Engineer: The target is the proteolytic subunit of the ATP-dependent Clp protease from Cyanobacteriota, and the binder is a 68-residue minibinder.

Target sequence: MYSFDRDRWTQKSRTIFLRQPIDDKAANESIAQLICLDLEDPETPIQLYINTESVSVQPLKTSVAAGLAIYDTMRSLRSEIHTICTGTADSIGSLLLAIGSPGNRLAQSHARIRLAQADEVTLTKGTAQEIESAARSVFRQRQVLYELYAQATGQSIERIAADTAKREYLSATEAQAYGLIDRIR

Starting binder: GPAPGEERTIIVPRPGAPEDDPDNRIYMRVKPDPDGPDFFVELQFRPLATREMVERFLARFREYRAAQ

The predicted pose of the binder on its target:
Amino acid sequence: MYSFDRDRWTQKSRTIFLRQPIDDKAANESIAQLICLDLEDPETPIQLYINTESVSVQPLKTSVAAGLAIYDTMRSLRSEIHTICTGTADSIGSLLLAIGSPGNRLAQSHARIRLAQADEVTLTKGTAQEIESAARSVFRQRQVLYELYAQATGQSIERIAADTAKREYLSATEAQAYGLIDRIR
Amino acid sequence: GPAPGEERTIIVPRPGAPEDDPDNRIYMRVKPDPDGPDFFVELQFRPLATREMVERFLARFREYRAAQ
């Protein structure tokens, strides 16, 4: 019915802020906001501001799986989604940046953008089958990431894999040339 | 093969990478739980693990299992 004051401003401006950590809670909140804005007005674009960083004392807090749930939701909406990196788009945040509506994937001039690493799997106890399943699940998540980045950028999977391994930030200009963003503002 | 109950470290490096590069390998330390069918493990996958590396890891783990 009535939204809270902060929610009123975000609904009027159709703006969502996505910040570190991208965990299950952050994903659920962003998904709810995306769905709500899309249902209210599927003809007007949603503005998704991304400022994430991967440097975390607890890397499990930011999750590729949580980010992929946001990804699936963004792909299901009728509204265009304009993505804007306002500081750092790291981890899965850079993928969410890159899948914004064509022509409307933006970064500020001093933005830093880095390809996501797959989630690290840790296991402290399990059956032989659970250990084998864990090994395959990390490989599958990484292949999904490579395929999605390749689709968003036009780069080969081989190049995505090699560049992901470098763990280097791209400048806004480099990200544009890579195909992660369309415009620098 | 490893002795029954023995802890084993399985390391599968990426071809062409130094074997001691933690960012270019699959690493597992494993021992059987003496009280059941489970294993105690420390398992880490790094960003550069390939399908071939996972297959080699699984082959090495299956060899370890057969010795238990």

Where do they meet?

Analyst: The site includes a target strand from Leu123 to Gly126, the following helix from Ala128 to Tyr146, and a patch around Ala165. Every structure here, and every gain, loss or unchanged result, is a computational estimate rather than a measurement. Each round is compared with the parent, the best design so far.

Engineer: If the binder carried Leu58Val + Phe61Lys, would binding get stronger?

Analyst: No, it is predicted to weaken greatly. In the parent's helix, Leu58 rests against target Glu132, and Phe61 covers target Ala128, Ile131 and Glu132. The variant has no reliable pose. Shortening one side chain and bringing a charge to a largely nonpolar patch could both hurt, but their effects can't be separated.

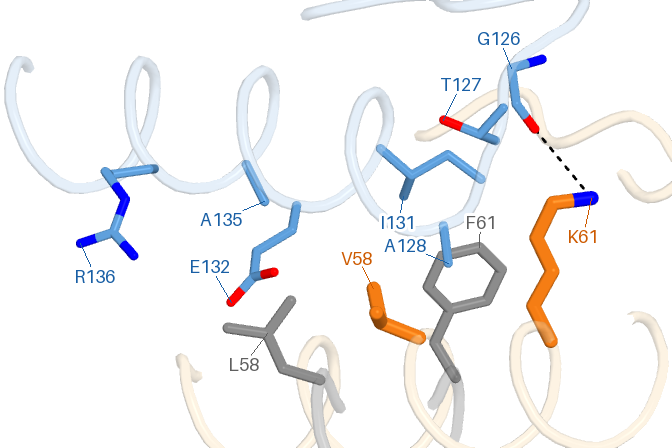
Leu58Val + Phe61Lys near target Ala128, Ile131 and Glu132, with old side chains gray, new ones orange and target residues blue. Throughout, dashed lines are the polar contacts of just the one model drawn; only those that persist from model to model count as bonds in the text.

Engineer: If Arg51Lys were made, would binding suffer?

Analyst: No, it is expected to hold steady, so the parent stays. Either residue at this helix position lies against target Phe139, probably through the hydrocarbon stretch both side chains have.

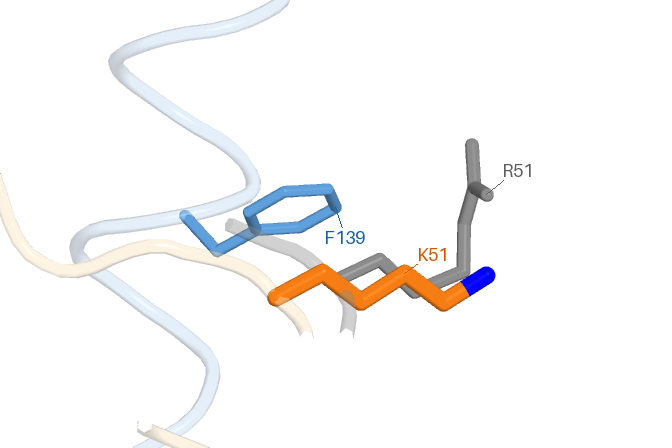
Arg51Lys beside target Phe139.

Engineer: Is binding lower or higher after Phe39Val + Pro47Gln?

Analyst: Much lower, by prediction. Phe39, on the binder's third strand, forms a backbone hydrogen bond with target Gly126 and contacts Ala128 and Ile131. Binder Pro47, in the following loop, touches target Gln117 while its backbone bonds to Arg142. The variant can't be placed with confidence. Lost aromatic packing or a looser loop might be responsible.

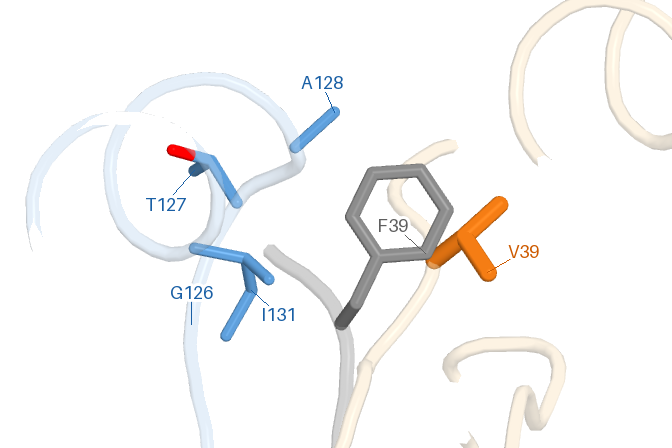
Phe39Val with target Gly126, Ala128 and Ile131.

Engineer: Up, down or flat after Phe57Tyr?

Analyst: Predicted binding goes down, and the starting design remains the parent. Phe57, in the binder's helix, sits against target Ile131 and Ala135. Tyrosine adds a hydroxyl that may be costly to bury there, though the variant's pose is too uncertain to confirm that.

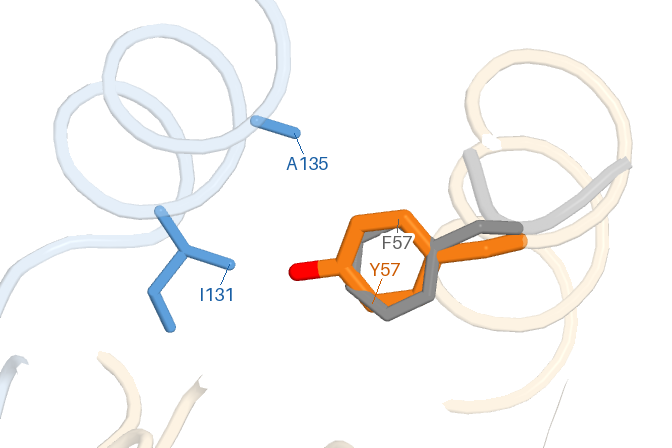
Phe57Tyr laid onto the parent's pose, beside target Ile131 and Ala135.

Engineer: Should Val54Leu be considered a downgrade?

Analyst: No, it is a predicted upgrade and becomes the parent. Valine at this helix position reaches only target Ala135, whereas leucine also reaches Arg136 and Phe139. The longer nonpolar side chain probably fills the space between the helices better. Other contacts shift too: binder Phe45 picks up target Phe139, while binder Phe57 loses Ala135.

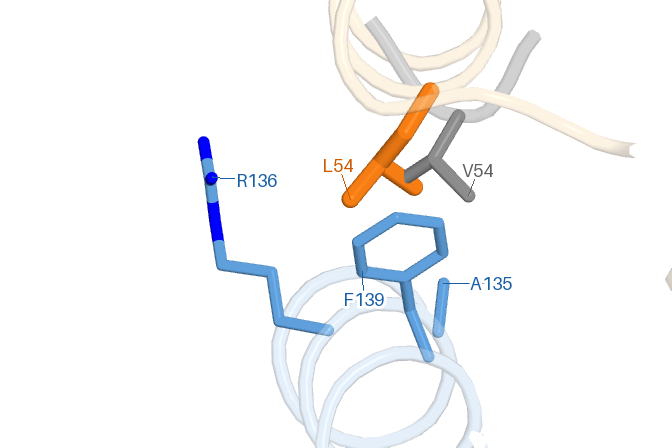
Val54Leu with target Ala135, Arg136 and Phe139.

Engineer: Would adding Phe45Met + Arg65Ala strengthen binding?

Analyst: Yes, modelled binding strengthens, and both mutations carry forward. On the third strand, Phe45 contacts target Ala135, Val138 and Phe139, and methionine keeps the latter two. In the helix, Arg65 leans on target Ala128, which alanine only grazes. Binder Asp38 also gains a hydrogen bond to the backbone of target Thr127. Flexible methionine may fit more comfortably, but the contacts don't clearly explain the gain, and neither mutation can be credited alone.

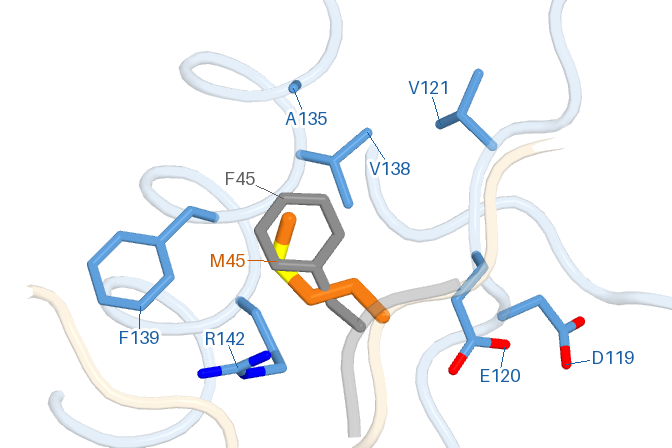
Phe45Met with target Ala135, Val138, Phe139 and Arg142.

Engineer: Would binding suffer with Glu55Gln?

Analyst: No, it holds steady in the prediction, and the parent is retained. Glu55 in the binder's helix forms a salt bridge with target Arg136, while neutral glutamine finds no lasting contact. The bridge may be worth little, as is common where water competes, or small packing gains elsewhere may offset its loss.

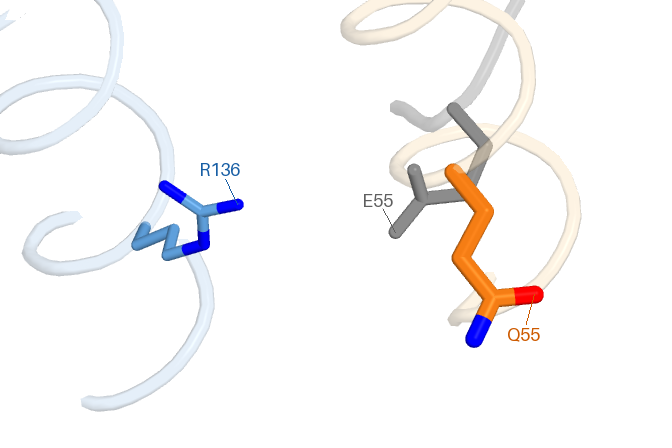
Glu55Gln beside target Arg136.

Engineer: Does Phe40Asp + Arg51Glu leave binding lower or higher?

Analyst: Neither. Computed binding is essentially the same, and the pair isn't kept. Strand position 40 still lies against target Lys125, and helix position 51 against target Phe139. Those contacts survive the loss of a ring and a charge reversal, which suggests that neither demands a particular chemistry.

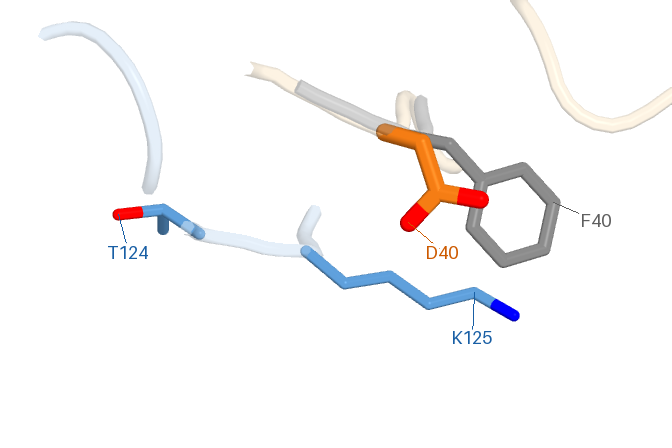
Phe40Asp with target Thr124 and Lys125.

Engineer: And Pro47Ala + Leu48Ile: up, down or flat?

Analyst: Flat, by prediction, so the parent stands. In this binder loop, alanine keeps proline's backbone hydrogen bond to target Tyr146 and its contact with Thr164, but loses Ala165. Binder Leu48 touches target Ala161, Ala162 and Ala165, while isoleucine only brushes Ala165. Close packing on this patch seems to contribute little.

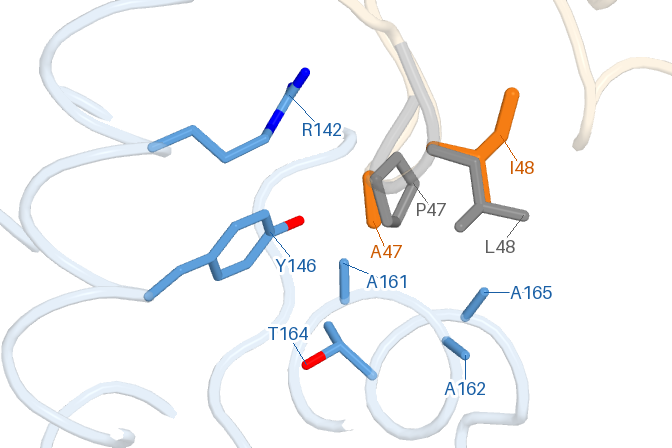
Pro47Ala + Leu48Ile with target Tyr146, Ala161, Ala162, Thr164 and Ala165.

Engineer: Is Asp38Ser a step down from the parent?

Analyst: No, it is predicted to be a sideways move and isn't adopted. Serine in this loop still touches target Lys125 and Gly126. It gives up the hydrogen bond to target Thr127, but also removes a negative charge near target Glu130, so the effects may cancel.

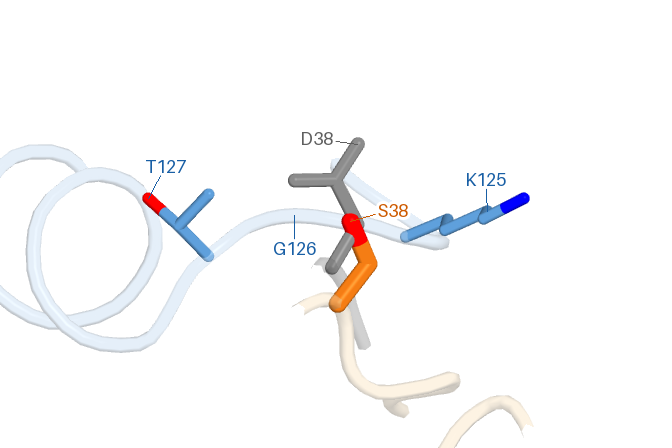
Asp38Ser with target Lys125, Gly126 and Thr127.

Engineer: If the binder carried Val41Tyr + Arg46Gly, would it bind more strongly?

Analyst: Yes, that is the prediction, and this becomes the parent. On the third strand, Val41 touches only target Ile131. Tyrosine keeps that contact, lies along Thr124 and Lys125, and shows a backbone hydrogen bond to Thr124, as valine does in the starting design. At loop position 46, glycine preserves the backbone bond to target Arg142 and removes a positive charge near target Arg167. Better strand packing and less repulsion are both plausible causes.

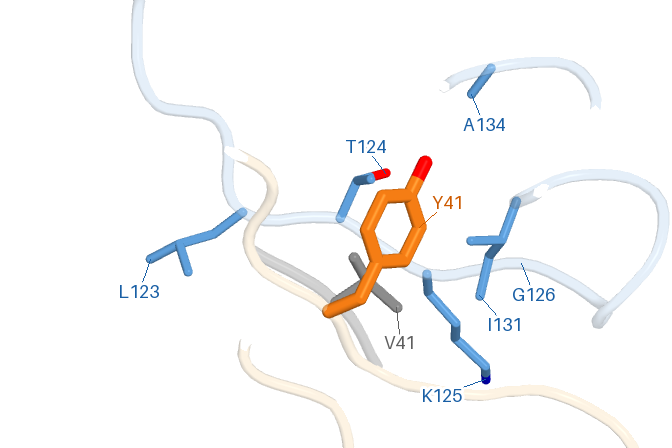
Val41Tyr with target Thr124, Lys125 and Ile131.

Engineer: Would Thr50Ile hurt binding?

Analyst: No, it is expected to stay level, and the parent is unchanged. Both side chains at this loop position only skim target Phe139, so the added hydrophobic surface apparently has little to bury itself against.

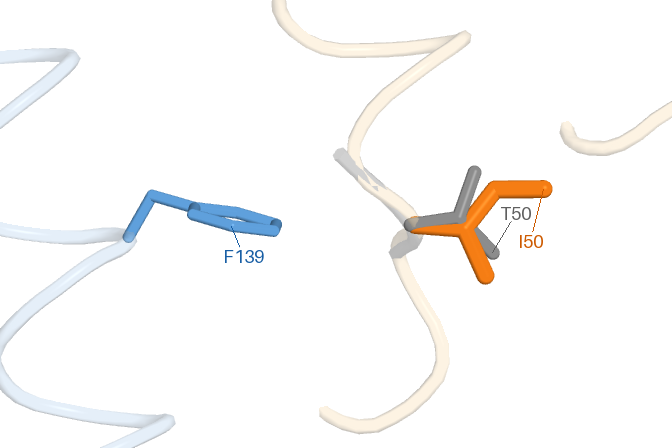
Thr50Ile beside target Phe139.

Engineer: Is binding lower or higher with Met45Gly + Leu54Met?

Analyst: Lower in the prediction, so both are dropped. Glycine at strand position 45 makes a backbone hydrogen bond to target Arg142, but has no side chain to cover Val138 and Phe139. Methionine at helix position 54 keeps target Ala135 and Phe139 but loses Arg136. Thinner packing against the target helix is a likely cause, with each mutation's share unknown.

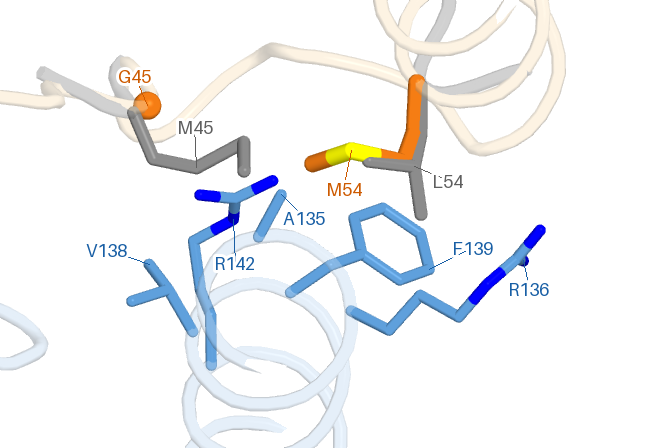
Met45Gly + Leu54Met with target Ala135, Arg136, Val138, Phe139 and Arg142.

Engineer: Up, down or flat for Pro37Asp + Tyr41Thr?

Analyst: Modelled binding is flat, and the parent stays. Binder Pro37, in a loop, has no stable target contact, and aspartate scarcely reaches target Thr127. Threonine at strand position 41 loses tyrosine's packing on target Thr124 and Lys125, but keeps the backbone bond and the Ile131 contact. The ring therefore seems dispensable, unless Asp37 compensates.

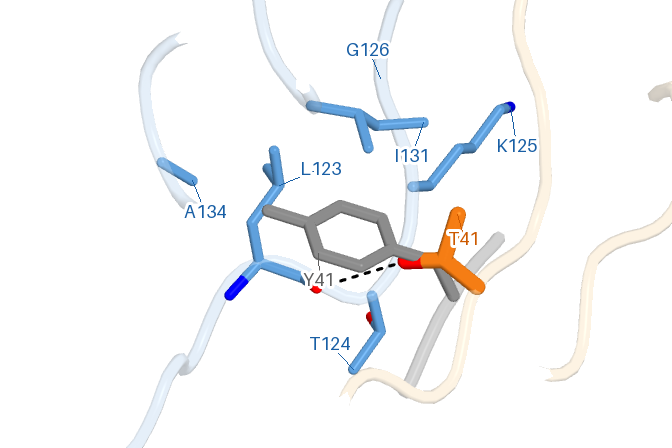
Tyr41Thr with target Thr124, Lys125 and Ile131.

Engineer: Does Arg51Glu on its own count as a downgrade?

Analyst: No, it is essentially a lateral move by prediction, and isn't kept. Glutamate at this helix position rests on target Phe139 as arginine does. Together with the earlier lysine result, that suggests the sign of the charge matters little here.

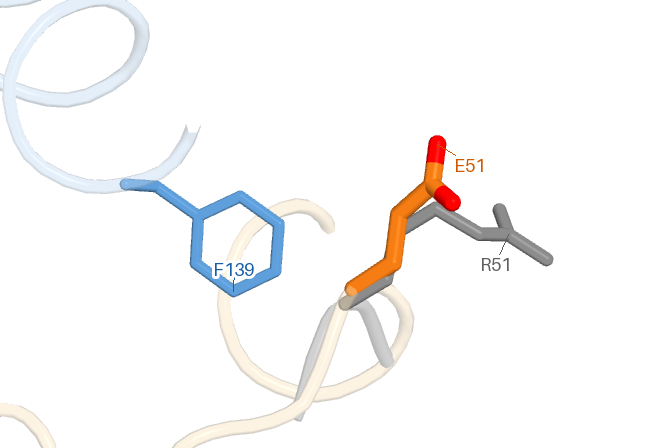
Arg51Glu beside target Phe139.

Engineer: Which design comes out best overall?

Analyst: The one carrying Val41Tyr + Phe45Met + Arg46Gly + Val54Leu + Arg65Ala. Its predicted binding is far better than the starting design's, and its interface is modelled with confidence.

Its sequence: GPAPGEERTIIVPRPGAPEDDPDNRIYMRVKPDPDGPDFFYELQMGPLATREMLERFLARFREYAAAQ

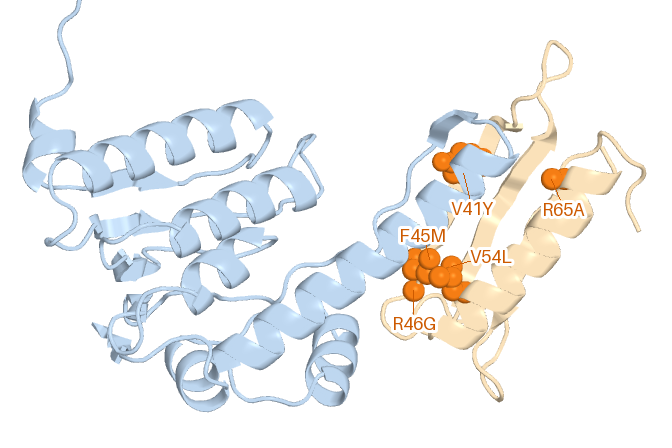
The whole final complex, with the target pale blue, the binder pale orange and side chains that differ from the start as orange spheres.

Engineer: So what does this target want from a binder?

Analyst: The predictions favor a strand that pairs with the target's, through backbone bonds from binder positions 39 and 41 to target Gly126 and Thr124. They also favor nonpolar cover along the target helix: binder Phe39 and Phe61 over Ala128 and Ile131, Leu54 over Ala135 and Phe139, and Met45 over Val138 and Phe139. The binder loop from 46 to 49 holds target Arg142 and Tyr146 through its backbone, and glycine suffices at 46.

Binder positions 38, 40, 50, 51 and 55 appear tolerant, and 41 accepts threonine as well as tyrosine. The predictions argue against a hydroxyl on binder Phe57. On the evidence of paired mutations only, they also discourage shrinking 39 or 58, removing the side chain at 45, or placing a charge at 61.